Substitutions in an antibody Fv designed against a HEPN domain protein

The target is a HEPN domain-containing protein from Bacteroidota.

Target sequence: MSKKKIHGERNAQLSASLTEGQVYYDWAVTTAFYAAIHFVEDKVLPCELNGKDCKNIGEVRKAYNTRGRHEARERLVGDHLAGVASQYKWLDDRSRYSRYVTYKVSSAEASKANQYVREIFEYCYSQ

Starting Fv, numbered sequentially along each chain: VH: EVQLVQSGAEVKKPGESLKISCKGSGYEFKLYAIGWVRQMPGKGLEWMGIIDPFWNLIRYSPSFQGQVTISADKSITTAYLQWSSLKASDTAMYYCARSKKPLPTALAHWGQGTLVTVSS VL: DIVMTQTPLSSPVTLGQPASISCRSSQSLSDGSGTTQLYWLQQRPGQPPRLLIYEASNRFSGVPDRFSGSGAGTDFTLKISRVEAEDVGVYYCMQGLEDPFTFGGGTKVEIK

Predicted structure:
């Protein structure tokens, strides 16, 4: 079992626990996003981009020539995991909003975050 | 096709225990939440709680917290609603409902209901 | 808890005429991602509820186009453009924004 998969599962379980707690939905969404990060990186890396073997997101960033790892990962998901690209982007956007703009996150949003992590997990590991 | 098949009607006395079931088929059970809804005779609908079988995440309405237990068994694709000690006021129709993708809160598929009658 | 208030309580309608059902919430049902967490259910006599409309205005699969939902914020409407005999039953709005999820009291649609 990969280290990234275990890391992702730990974050997904924490997100589920926070959602069940009905208080810290902002962190439920945030930890769901971090679970998704680990799952998508575990599924796609290493990969070949522009003739280079990329083993980590830092190398992907350089191969895509993006400003940061965040943008590189979003692009990597769009290119290699198209079936869950919208779920990943929603988690990314919502996590950032809940960390930097408002802590007020609804039960509906936390539940959606858990659903999207579930979809990403199954997309990455059921085949 | 998505189906939720509930266990049959129950006639019970106050103080008895009860566990009713909701068996899902035609979909990947672990990927969808199952909600429970009560309808008292001649009354409207009440949300009791919800289970996410994948992470075993269970949330209750405050009105039902501590009054019932929601659970699921993924190996037989079945969700459960359980009382340790029934009251006459528990007489009602109980529905399970499965969420719609991607909206875990949209109760799209409903079981046929389980009528529970509790009388002395 | 978010309170959901439905009007009218009963809506007797002549076959082929429109019906309109109102639902008001005690707070906005727009979540932080812009999704409106409002749902409409139909319960025909002796049957379980059936989802009609999700996210205020989207018809669920298999629902006839004579059903439409509209509204935003705290005020929502379900319309049946031409009532048919099979539309008899009780209609509920439901919010899915915050726990506990709550329903309106119901509107009985019947043929007069």
């Amino acid at each position: 079992m990969s280290k990234k998969k275990i890391h992702g599962e730990r974050n997904a379980q924490l997100s589920a626990s926070l959602t069940e707690g009905q208080v810290y939905y902002d962190w439920a969404v945030t930890t769901a996003f971090y679970a998704a990060i680990h799952f998508v990186e575990d599924k796609v890396l290493p990969c070949e981009l522009n003739g280079k073997d990329c083993k980590n997101i830092g190398e992907v960033r350089k191969a895509y020539n993006t400003r940061g790892r965040h943008e590189a990962r979003e692009r990597l998901v769009g290119d290699h995991l198209a079936g869950v690209a919208s779920q990943y982007k929603w988690l990314d956007d919502r996590s950032r909003y809940s960390r930097y703009v408002t802590y007020k996150v609804s039960s509906a949003e936390a539940s959606k975050a858990n659903q999207y992590v579930r979809e990403i997990f199954e997309y990455c590991y059921s085949q | 096709e998505v189906q939720l098949v509930q266990s049959g009607a129950e006639v019970k006395k106050p103080g008895e225990s009860l566990k009713i079931s909701c068996k899902g088929s035609g979909y990947e059970f672990k990927l969808y939440a199952i909600g429970w809804v009560r309808q008292m005779p001649g009354k409207g609908l009440e949300w009791m709680g919800i289970i996410d079988p994948f992470w075993n995440l269970i949330r209750y309405s405050p009105s039902f917290q501590g009054q019932v237990t929601i659970s699921a068994d993924k190996s037989i694709t079945t969700a459960y609603l359980q009382w340790s000690s029934l009251k006459a006021s528990d007489t009602a129709m109980y529905y399970c409902a499965r969420s719609k993708k991607p909206l875990p809160t949209a109760l799209a598929h409903w079981g046929q209901g389980t009528l529970v009658t509790v009388s002395s | 808890d978010i309170v959901m208030t439905q009007t009218p309580l009963s809506s007797p309608v002549t076959l082929g005429q429109p019906a309109s059902i109102s639902c008001r919430s005690s707070q906005s049902l727009s979540d932080g991602s812009g999704t409106t967490q409002l749902y409409w259910l139909q319960q025909r006599p002796g049957q379980p509820p059936r989802l009609l409309i999700y996210e205020a205005s989207n018809r669920f699969s298999g629902v006839p186009d004579r059903f439409s939902g509209s509204g935003a914020g705290t005020d929502f409407t379900l319309k049946i453009s031409r009532v048919e005999a099979e539309d008899v039953g009780v209609y509920y709005c439901m919010q899915g924004l915050e726990d506990p999820f709550t329903f309106g009291g119901g509107t009985k649609v019947e043929i007069k």

All structures and binding outcomes are computational predictions, and none has been measured.

(1) Carrying heavy-chain F54I in CDR-H2, the modelled complex appears about as stable as that of the starting design, which remains the reference. Isoleucine, like phenylalanine, lies against target R118, F121 and E122, suggesting that this patch does not require an aromatic ring.

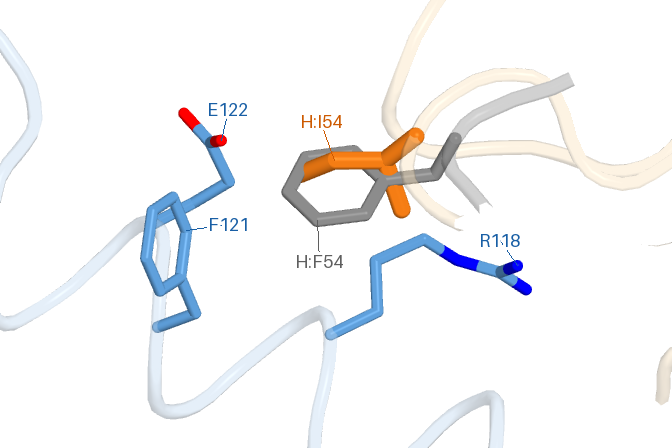
Heavy-chain F54I (old side chain gray, new orange) with target R118, F121 and E122 (blue). In every panel, a dashed line is a polar contact in that particular model; only those that persist from model to model count as bonds in the text.

(2) Heavy-chain L103V (CDR-H3) with light-chain E98H (CDR-L3) is predicted to leave the Fv far less able to bind, and neither is kept. In the reference, the leucine only grazes target K112, while the glutamate contacts target S106 and hydrogen-bonds to the S107 backbone. The candidate cannot be placed reliably, and the two effects cannot be separated.

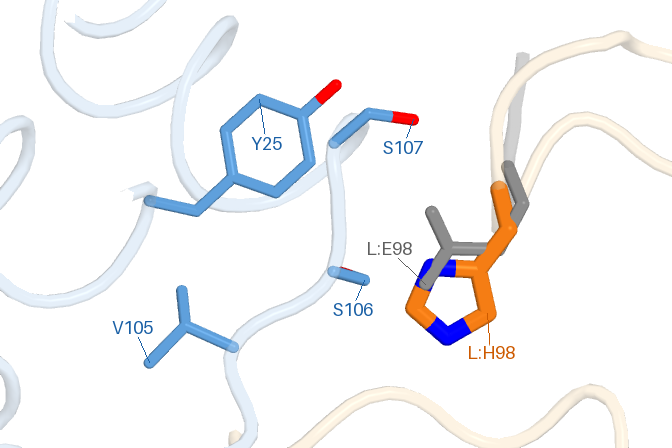
Light-chain E98H with target Y25, V105, S106 and S107.

(3) All told, the heavy-chain L57S candidate is predicted to bind more strongly, and it becomes the reference. The CDR-H2 leucine rests on target A16 and T19, whereas serine hydrogen-bonds to the A16 backbone. Heavy-chain R59 and Y60 also gain contact with target Q22, so a small polar residue may let the loop settle closer.

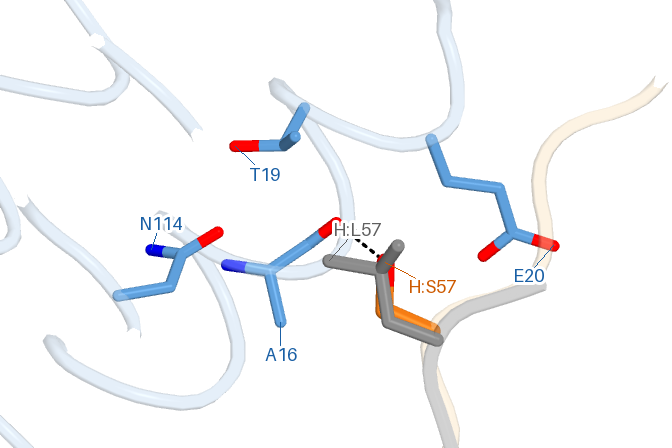
Heavy-chain L57S with target A16, T19, E20 and N114.

(4) With light-chain D31P in CDR-L1, the modelled complex appears less stable, and the reference stands. Proline removes a negative charge beside target E109 but gives up most of the packing there. Hydrogen bonds to target R94 and E109 pass from light-chain G32 to S33, a rearrangement that may cost more than the charge relief gains.

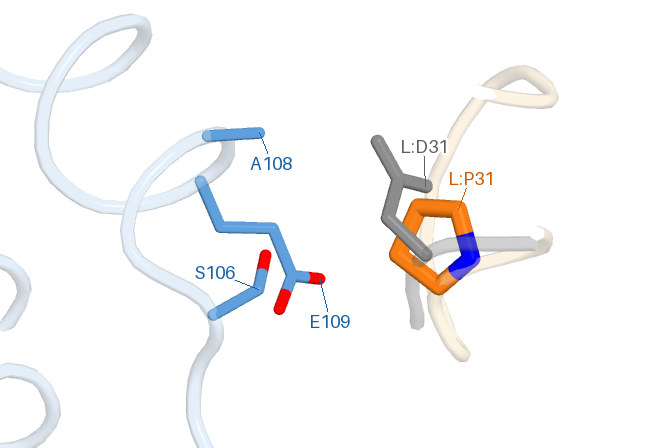
Light-chain D31P with target S106, A108 and E109.

(5) Light-chain E98N is expected to leave the Fv about as able to bind, and it is not adopted. Asparagine preserves both the contact with target S106 and the hydrogen bond to the S107 backbone, so the negative charge seems dispensable.

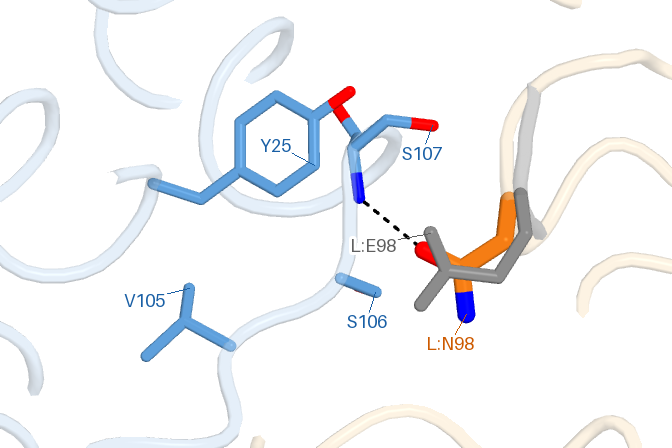
Light-chain E98N with target Y25, V105, S106 and S107.

(6) Overall, the heavy-chain R59Y candidate is computed to bind far more weakly and is set aside. The CDR-H2 arginine lies along target T19, E20 and Q22 and hydrogen-bonds to S107 and S111. No dependable binding geometry emerges for tyrosine, whose rigid ring probably cannot reproduce arginine's flexible reach and multiple donors.

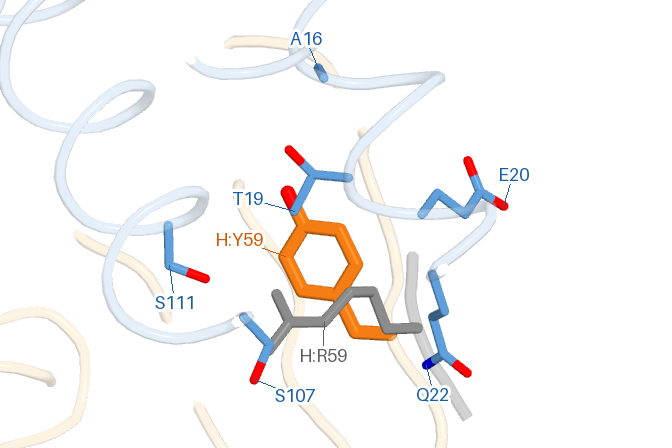
Heavy-chain R59Y with target T19, E20, Q22, S107 and S111.

(7) Carrying heavy-chain F54D, the predicted complex appears far less stable, and the reference is retained. The new contacts are uncertain, but aspartate would replace the nonpolar surface against target R118 and F121 with a negative charge near E122. Given the tolerance for isoleucine, hydrophobic character is probably what matters.

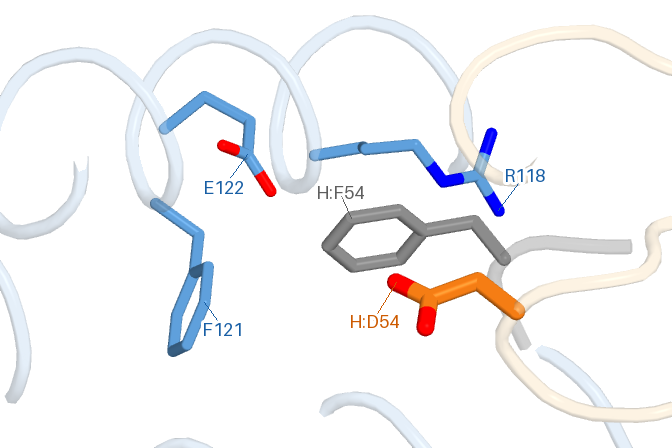
Heavy-chain F54D with target R118, F121 and E122.

(8) Heavy-chain K100L and P102G, both in CDR-H3, are predicted to leave the Fv better able to bind, and both enter the reference. Leucine brushes target Q115, where lysine has no persistent contact. Glycine exchanges proline's packing against target Y116 for a backbone hydrogen bond to Q115, and heavy-chain T105 now meets target A108. Added backbone freedom may help, although neither substitution is tested alone.

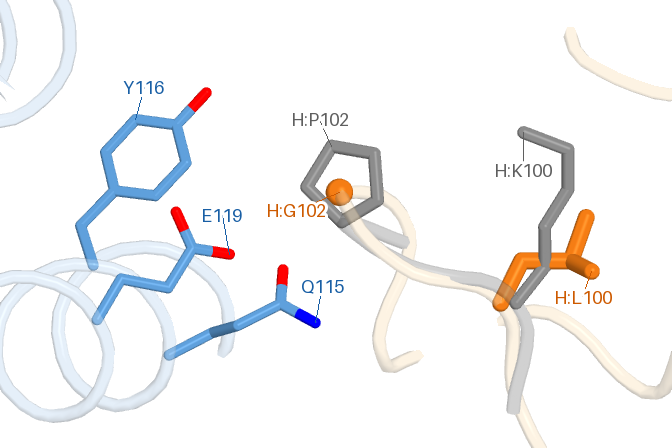
Heavy-chain K100L and P102G with target Q115, Y116 and E119.

(9) The candidate combining heavy-chain F54L and light-chain L97F (CDR-L3) is predicted to bind far more weakly and is dropped. The new leucine still touches target R118 but loses F121 and E122. The new phenylalanine stays against target S106 to A108 with altered backbone bonding, and heavy-chain R59 loses its hydrogen bond to target S107. Either substitution, or both, could be responsible.

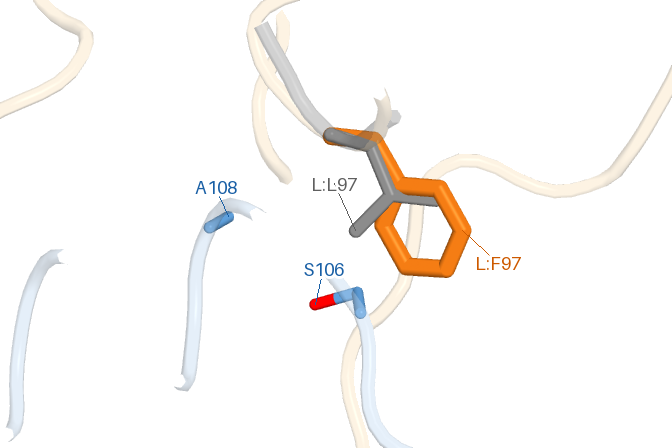
Light-chain L97F with target S106 and A108.

(10) With light-chain L97W, the modelled complex appears far less stable, and the reference is unchanged. Tryptophan extends leucine's packing from target S106 to A108 and E109. However, heavy-chain R59 and G102 lose hydrogen bonds to target S107 and Q115, respectively, and heavy-chain P104 leaves target K112. Extra bulk here may therefore unseat the heavy chain.

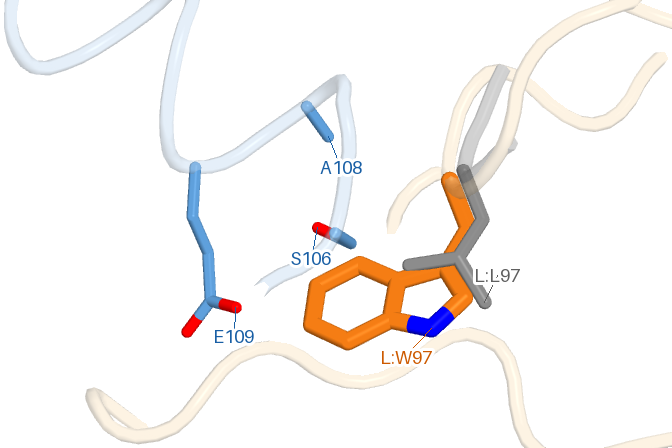
Light-chain L97W with target S106, A108 and E109.

(11) Heavy-chain S99E in CDR-H3 is expected to make the Fv better able to bind, and it is carried forward. Serine has no lasting contact with the target, whereas glutamate hydrogen-bonds to target Q115 and forms a salt bridge with R118. Its length and charge appear to suit this helix, and heavy-chain L100 and P104 also gain contacts with target Q115.

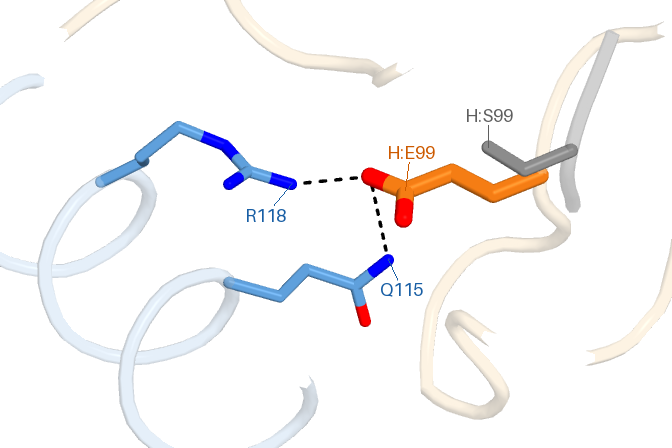
Heavy-chain S99E with target Q115 and R118.

(12) All told, the heavy-chain L103S candidate is computed to bind more strongly, and it becomes the reference. Both leucine and serine only skim target Q115, so direct contacts do not explain the result. The effect may be indirect, since target E119 gains a hydrogen bond from heavy-chain Y32 and a salt bridge with heavy-chain K101.

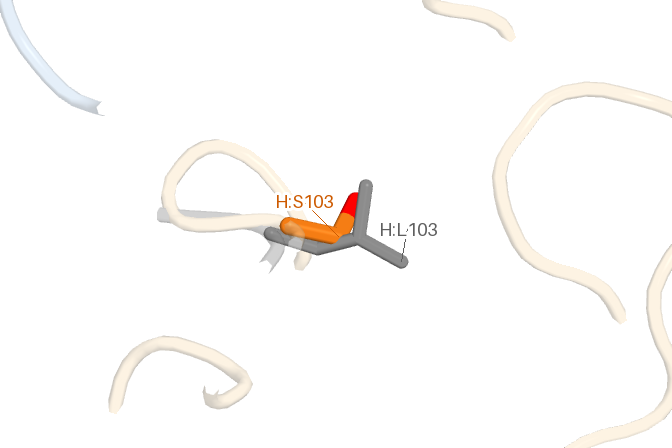
Heavy-chain L103S, with no target residue near enough to be drawn.

(13) Carrying heavy-chain K101Y in CDR-H3, the modelled complex appears about as stable as the reference, which keeps lysine. Tyrosine replaces the salt bridge to target E119 with hydrogen bonds to Q87 and E119 and packing against Q115, Y116 and E119. Heavy-chain Y32 loses its contacts with target Q115 and E119, so gains and losses plausibly cancel.

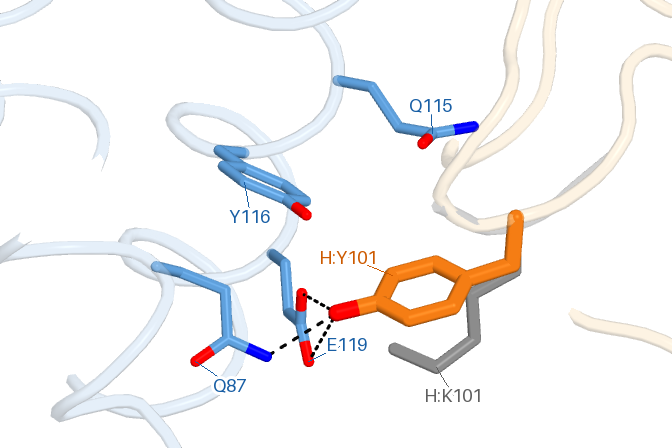
Heavy-chain K101Y with target Q87, Q115, Y116 and E119.

(14) Heavy-chain E99V with light-chain G32E (CDR-L1) is predicted to leave the Fv far less able to bind, and neither is kept. Valine forfeits the hydrogen bond to target Q115 and the salt bridge to R118. The light-chain glutamate touches target T102 but lacks glycine's backbone hydrogen bonds to R94 and E109. Both sites lose polar contacts, and their shares of the effect are unknown.

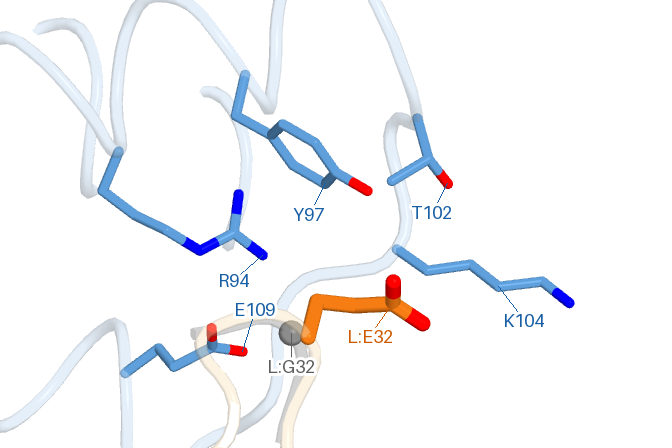
Light-chain G32E with target R94, T102 and E109.

The best design is candidate 12, which carries heavy-chain L57S, S99E, K100L, P102G and L103S with an unchanged light chain. Its interface is modelled with confidence, and its predicted binding is far better than that of the starting Fv.

Final sequence: VH: EVQLVQSGAEVKKPGESLKISCKGSGYEFKLYAIGWVRQMPGKGLEWMGIIDPFWNSIRYSPSFQGQVTISADKSITTAYLQWSSLKASDTAMYYCARELKGSPTALAHWGQGTLVTVSS VL: DIVMTQTPLSSPVTLGQPASISCRSSQSLSDGSGTTQLYWLQQRPGQPPRLLIYEASNRFSGVPDRFSGSGAGTDFTLKISRVEAEDVGVYYCMQGLEDPFTFGGGTKVEIK

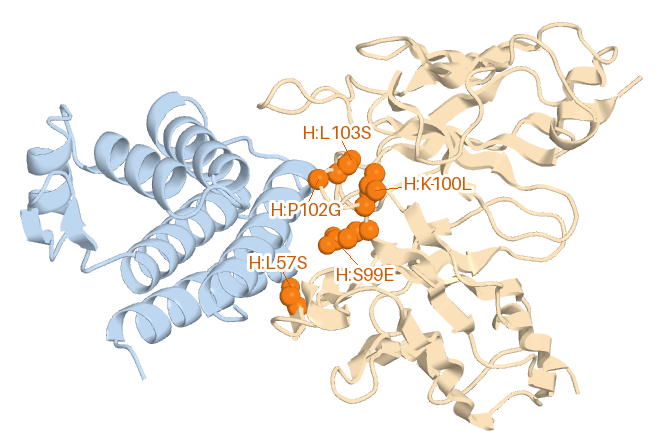
The final complex, with the target pale blue, the Fv pale orange and side chains that differ from the start as orange spheres.

The predictions favor a binder that engages the target helix bearing Q115, R118 and E119 through both polar and nonpolar contacts. On the heavy chain, this means glutamate at 99, phenylalanine or isoleucine at 54, and lysine or tyrosine at 101 to meet target E119. They also favor serine at heavy-chain 57 and 103, the heavy-chain L100 and G102 pair, and arginine at heavy-chain 59 to span target T19 and S107. On the light chain, they favor leucine at 97 and glutamate or asparagine at 98 along target S106 to A108, with light-chain D31 and G32 retained beside target E109.

The changes to avoid are aspartate at heavy-chain 54, tyrosine at heavy-chain 59, proline at light-chain 31 and tryptophan at light-chain 97. The substitutions in candidates 2, 9 and 14 are disfavored as pairs but untested singly. Added local contact brings no predicted benefit in the candidates where a larger side chain costs established hydrogen bonds elsewhere.